# A minibinder on the helical face of a Bacteroides sigma factor

The surface we are covering belongs to an ECF-type RNA polymerase sigma factor from Bacteroides. It is mostly helical, with a patch of aromatic and aliphatic side chains bordered by asparagines and acidic residues.

Here is the target: MTAINFNSIYTTYYRRAFLFTLSYVHNDLVAEDIVSEAIIYLWELSKKQEIPSIEAVLITYIRSKSLNYLKHLQVQENVYQNLTDKGQRELEIRISTLEACDPKEVMSEELRSKVKTLLAGMPEKTRIAFISDRLDGKSHKEIAEELGISVKGVEYHISKAVKLLRDNLKEYAPFLIFFI

And here is our starting binder, 69 residues long: SEPASPPAFDYLVRAKRRALKRHPEPEDALEELNKTVERLRKSGFVFSKEFLEELQAEFDRLVAEKEAQ

Co-folded model of the target and the binder:
Amino acid sequence: MTAINFNSIYTTYYRRAFLFTLSYVHNDLVAEDIVSEAIIYLWELSKKQEIPSIEAVLITYIRSKSLNYLKHLQVQENVYQNLTDKGQRELEIRISTLEACDPKEVMSEELRSKVKTLLAGMPEKTRIAFISDRLDGKSHKEIAEELGISVKGVEYHISKAVKLLRDNLKEYAPFLIFFI
Amino acid sequence: SEPASPPAFDYLVRAKRRALKRHPEPEDALEELNKTVERLRKSGFVFSKEFLEELQAEFDRLVAEKEAQ
């Protein structure tokens, strides 16, 4: 087990947490704010207690802060009437989807078993590219060299893997796959 | 204690960019960044003089970029 320190948490989780948060808040600045605080919160918490699942702590924190932001945005946009009916419905869907997110699902043996099965069924280069990028934290250039393909090829494989996981894991929050 | 390192520098550069976008006045952005640095120091980070000088130089560069826009 890797020691819990700030550098390890940041390098392992920042990008994944940012993509998860951005998928709901649709604002780079807000997403970076939430994730940056989540990482410090997790690091400080790890000094006080044992953390069985770093992912669950991050998702719990991000869900709470993202919902607070989206609900305030919803109230603000209604007051100023800045959104069309379609825009308001889209915002409501993001809020309800995030409210349904159960951070403990990342610890689920059922979820992890489904992910393992889906990864095993992927073409080899697609699986390796996804695992190397998301779990091992390798740069796309390192992955490209390892696989003997272009960086664009690596990005294509990762995109295919993400789509497959998203399509097959719809009963979970749509973007939890960024943490798996 | 945790020594400041390239990931910590990257984290602080991102915080700096956000602060500059949030605050019209660079002095308010600098104050926000300094609070983040102090929170990390209080929680156990150790920052060399060289690290802090490099961070300040990067802040000054980003301020110049913003003012040129």

Every structure and binding outcome you will meet is a computer prediction, with nothing measured. Each step mutates the baseline, meaning the best binder so far.

## The polar rim and the aromatic patch

We begin with glutamate 2 to leucine, arginine 22 to histidine and arginine 39 to glutamine. Binder Glu2 lies against target Asn5, Phe6 and Trp43, hydrogen-bonding to the Phe6 backbone. Arg22 pairs with target Asp33, and Arg39 with Glu37 and Glu44. In silico, the variant underperforms badly. It has no reliable placement, perhaps because several polar anchors go at once.

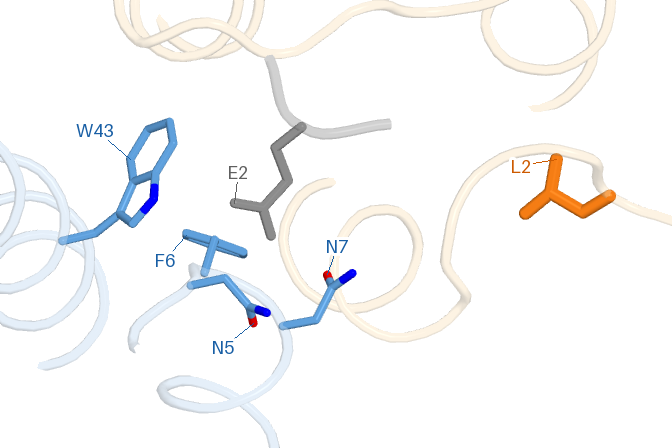
Glutamate 2 to leucine, overlaid on the baseline pose, with the old side chain gray, the new one orange, and target Asn5, Phe6, Asn7 and Trp43 blue. In every panel, a dashed line is a polar contact in that particular model; only those that persist from model to model count as bonds in the text.

Next comes arginine 18 to methionine. The arginine touches target Leu29, forms salt bridges with Glu32 and Asp33, and hydrogen-bonds to Ser36. The result is about level with the baseline, which we keep. Methionine still rests on Leu29 and Glu32, so packing may matter more here than charge.

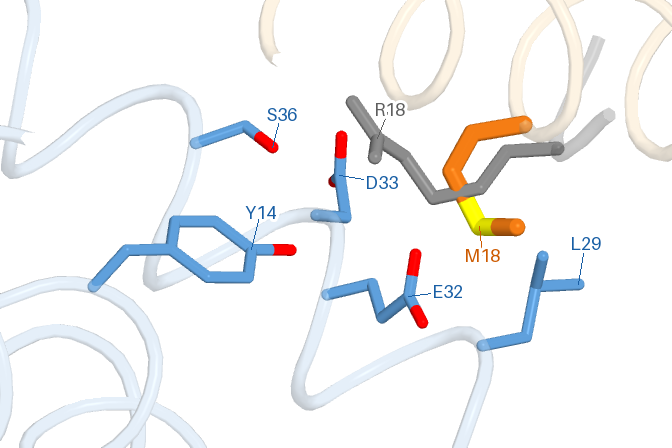
Arginine 18 to methionine, near target Leu29, Glu32, Asp33 and Ser36.

Now take phenylalanine 45 to glutamate, replacing a loop residue that contacts target Phe6 and Trp43. This underperforms in silico. No dependable pose emerges; a carboxylate is probably a poor partner for those rings.

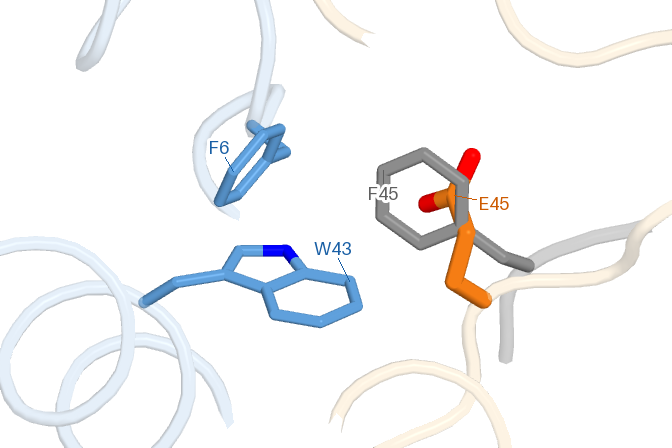
Phenylalanine 45 to glutamate, beside target Phe6 and Trp43.

This step combines glutamate 2 to valine, aspartate 10 to proline and tyrosine 11 to glutamine. Glu2 holds the target's Phe6 backbone, Asp10 hydrogen-bonds to target Tyr10, and Tyr11 nestles among target Phe6, Tyr10, Ser36 and Ile40. The combination underperforms by a wide margin. Its position is uncertain: proline may disturb the first helix, and glutamine offers less nonpolar surface.

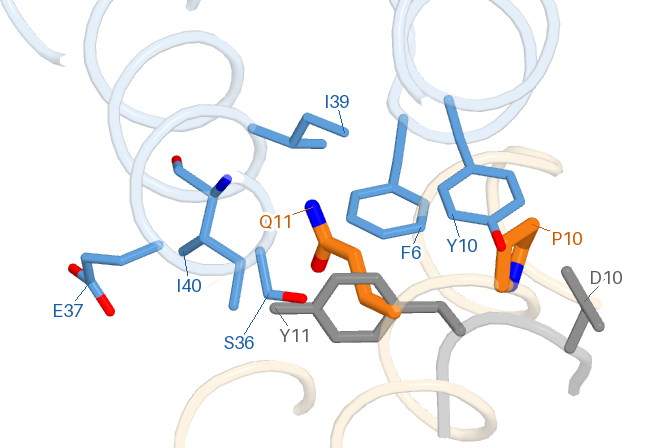
Tyrosine 11 to glutamine and aspartate 10 to proline, overlaid on the baseline pose near target Phe6, Tyr10 and Ile40.

What about aspartate 10 to glutamate alone, at that same contact with target Tyr10? It roughly ties in silico and is not kept. Glutamate loses the hydrogen bond but still touches the ring, suggesting the bond is dispensable.

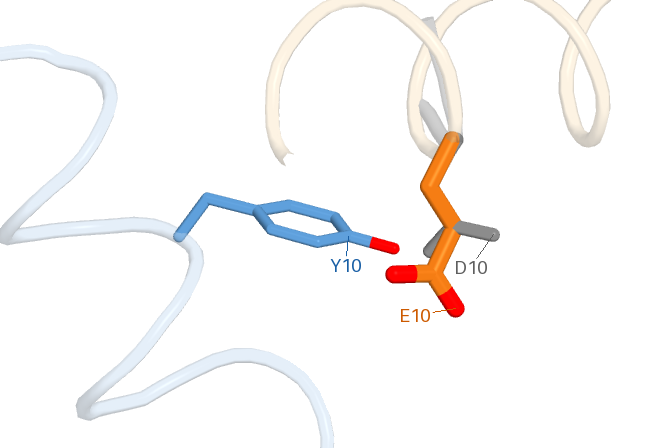
Aspartate 10 to glutamate, beside target Tyr10.

Then we have tyrosine 11 to methionine, leucine 40 to lysine and phenylalanine 45 to glutamine. All three original residues touch target Phe6, along with Ile40 or Trp43. This variant greatly underperforms. The prediction cannot place it confidently, plausibly because polar groups now face a hydrophobic patch.

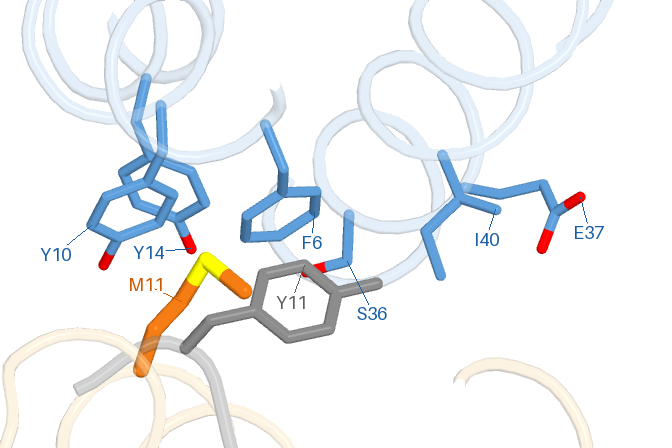
Tyrosine 11 to methionine, overlaid on the baseline pose near target Phe6, Tyr10 and Ile40.

Alanine 8 to glutamate changes a residue that only grazes target Phe6 and Asn7. In silico, it underperforms. Without a trustworthy pose, we can only suspect that charge is unwelcome beside Phe6.

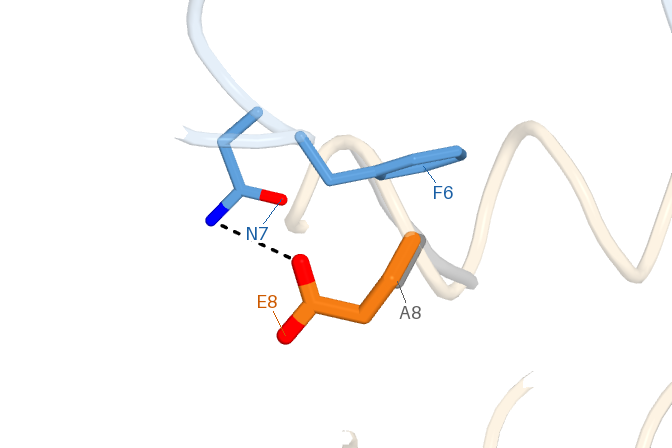
Alanine 8 to glutamate, near target Phe6 and Asn7.

Consider alanine 8 to leucine, arginine 14 to valine and glycine 44 to tyrosine. Binder Arg14 hydrogen-bonds to target Tyr10 and leans on Tyr14. Ala8 brushes target Phe6, and Gly44 skims Trp43 and Lys47. Together, the mutations underperform severely. The pose is unresolved; lost arginine contacts, added bulk or a strained loop could each contribute.

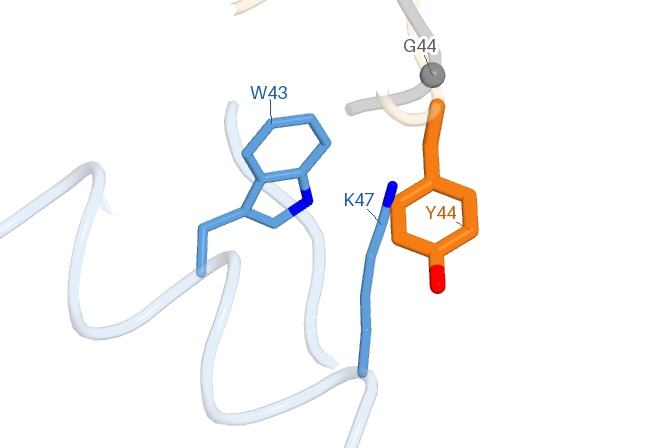
Glycine 44 to tyrosine, overlaid on the baseline pose near target Trp43 and Lys47.

## Along the binder's two helices

Arginine 39 to lysine alters the second helix, where arginine bridges target Glu37 and Glu44 and covers Ile40. Performance in silico hardly changes, and the baseline stays. Lysine keeps only the Glu37 bridge, while binder Pro7 gains contact with target Tyr10. Arginine's full reach seems unnecessary.

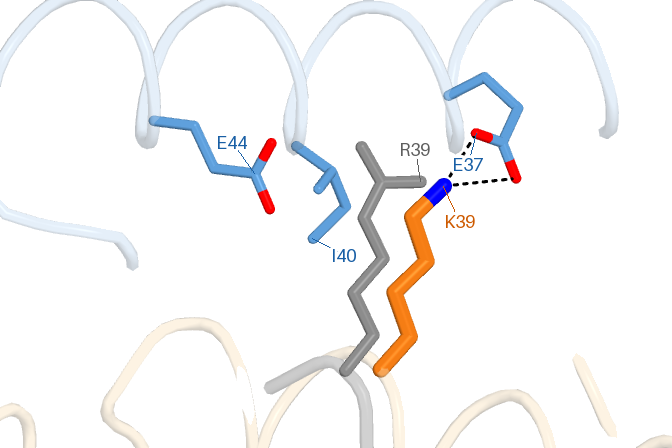
Arginine 39 to lysine, with target Glu37, Ile40 and Glu44.

In the first helix, proline 7 to glycine removes a ring that sits against target Asn7 and Thr11. This outperforms the baseline in silico and replaces it. The Gly7 backbone hydrogen-bonds to Asn7, and binder Ser5 now packs against that asparagine too. Glycine has the backbone NH that proline lacks, and its small size may allow a closer approach.

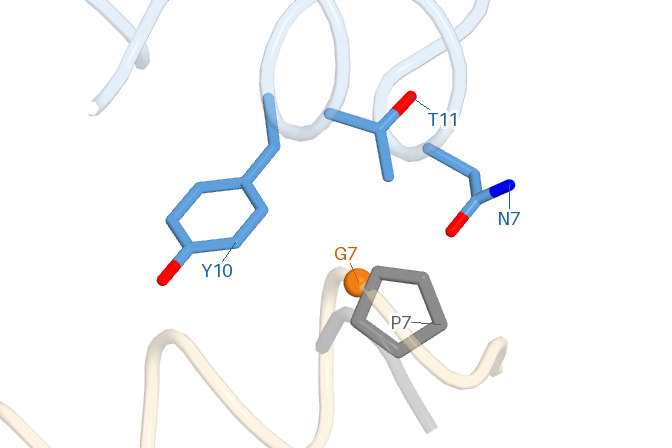
Proline 7 to glycine, with target Asn7, Tyr10 and Thr11.

On top of that come tyrosine 11 to leucine, serine 43 to glutamine and phenylalanine 45 to methionine. Tyr11 occupies the hydrophobic patch and bonds to the target's Ser36 backbone. Ser43 touches target Trp43 and hydrogen-bonds to Glu44 and Lys47, while Phe45 meets Phe6 and Trp43. The trio outperforms, and all three are carried forward.

Leu11 and Met45 preserve their predecessors' packing, and Gln43 lies along Trp43 and Glu44, though those hydrogen bonds disappear. Binder Arg14 gains a salt bridge to target Glu32, and Leu40 reaches Trp43. Flexible side chains may improve the overall fit, but we cannot credit any one mutation.

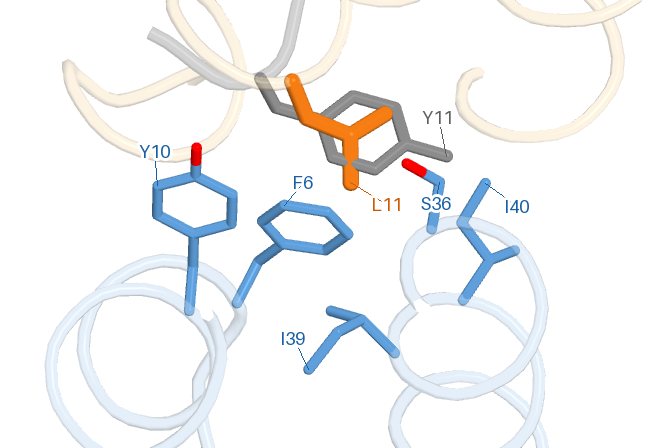
Tyrosine 11 to leucine, among target Phe6, Tyr10, Ser36, Ile39 and Ile40.

Our next step is glycine 7 to alanine, alanine 8 to serine and arginine 41 to lysine. Gly7 bonds to target Asn7, Ala8 now rests on Phe6, and Arg41 has no consistent target partner. Here the variant underperforms in silico. Ala7 touches target Phe6, Asn7 and Tyr10, and Ser8 stays on Phe6, but the backbone hydrogen bond is gone. That loss may outweigh the added packing.

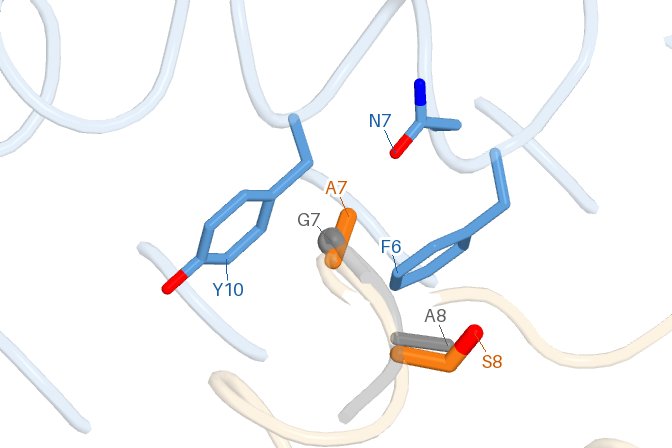
Glycine 7 to alanine and alanine 8 to serine, near target Phe6, Asn7 and Tyr10.

Now try arginine 14 to tryptophan, arginine 39 to histidine and leucine 40 to methionine. Arg14 engages target Tyr10, Tyr14 and Glu32, Arg39 pairs with Glu37 and Glu44, and Leu40 contacts Ile40 and Trp43. This set underperforms heavily. Trp14 merely touches Glu32, His39 hydrogen-bonds to Glu44, and Met40 trades Trp43 for Phe6. Binder Ser5 and Asp10 also lose hydrogen bonds, so a thinner polar network is a plausible cause.

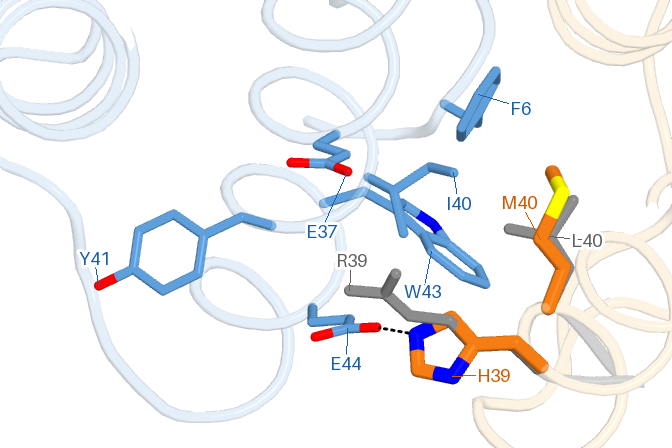
Arginine 39 to histidine and leucine 40 to methionine, near target Phe6, Ile40, Trp43 and Glu44.

Alanine 8 to phenylalanine arrives with arginine 18 to threonine and methionine 45 to isoleucine. Ala8 touches target Phe6, Arg18 bridges Glu32 and Asp33, and Met45 spans Phe6 and Trp43. The baseline far outperforms this variant in silico. Thr18 exchanges the salt bridges for a hydrogen bond to Asp33, Ile45 loses Phe6, and Phe8 reaches Trp43. Binder Glu2 loses its hydrogen bonds to Phe6 and Trp43, possibly crowded out by the new ring.

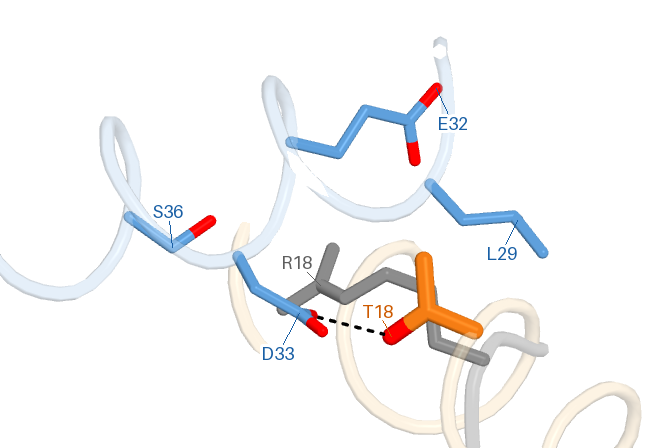
Arginine 18 to threonine, with target Leu29, Glu32, Asp33 and Ser36.

## Around the target's Ile40 and Asn7

We turn to leucine 11 to tyrosine, lysine 16 to alanine and arginine 39 to tyrosine. Leu11 contacts target Phe6, Tyr10, Ser36 and Ile40. Lys16 makes no lasting target contact, and Arg39 holds Glu37 and Glu44 while touching Ile40. In silico this outperforms, becoming our baseline.

Tyr11 regains its bond to the Ser36 backbone and also reaches target Ile39. Binder Tyr39 covers Ile40 and hydrogen-bonds to Glu44, although binder Leu40 lets go of Ile40. Tyrosine's ring and hydroxyl may suit this mixed surface, but the individual contributions are not separated.

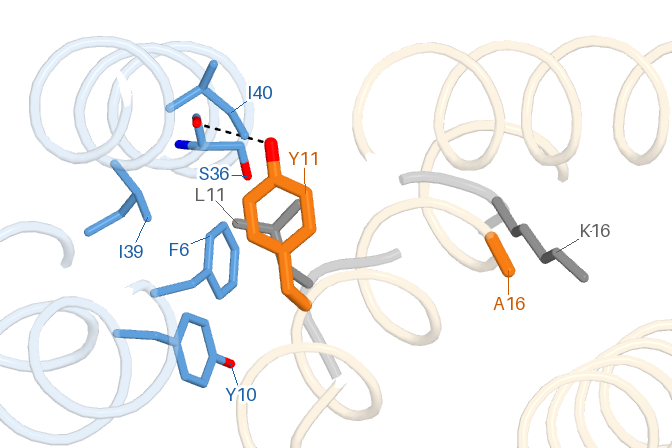
Leucine 11 to tyrosine and lysine 16 to alanine, with target Phe6, Tyr10, Ser36, Ile39 and Ile40.

Serine 5 to tyrosine changes a loop residue that both touches and hydrogen-bonds to target Asn7. It underperforms sharply in silico. Tyr5 scarcely meets Asn7, binder Tyr11 loses target Ile39, and Leu40 loses Trp43. The ring probably cannot fit where serine does, unsettling the wider interface.

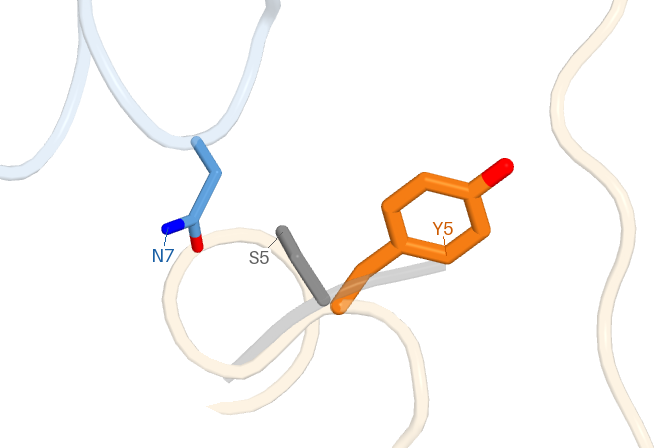
Serine 5 to tyrosine, beside target Asn7.

## The whole interface

The best design carries Gly7, Ala16, Tyr39, Gln43 and Met45, with Tyr11 restored, and far outperforms the start in silico.

Its sequence is: SEPASPGAFDYLVRAARRALKRHPEPEDALEELNKTVEYLRKQGMVFSKEFLEELQAEFDRLVAEKEAQ

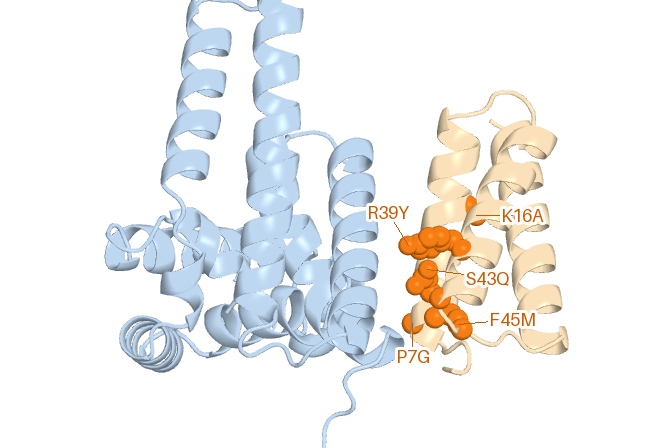
The final complex, with the target pale blue, the binder pale orange, and side chains that differ from the start as orange spheres.

So what does this target want? Beside its Asn7, the predictions favor small binder residues that hydrogen-bond, Ser5 and Gly7, each supported by a single mutation. Alanine is the preferred neighbor at position 8. Over the target's Phe6, Ile40 and Trp43, they favor nonpolar surface from binder Tyr11, Leu40 and Met45, with Tyr39 and Gln43 extending toward target Glu44.

Around the rim, the best design keeps binder Glu2 at the target's Phe6 backbone, Arg14 by its tyrosines, and Arg18 and Arg22 facing its acidic residues, although positions 10, 18 and 39 tolerate losing some polar contacts. The predictions argue against bulk at position 5, negative charge at 8 or 45, and removing several polar anchors together.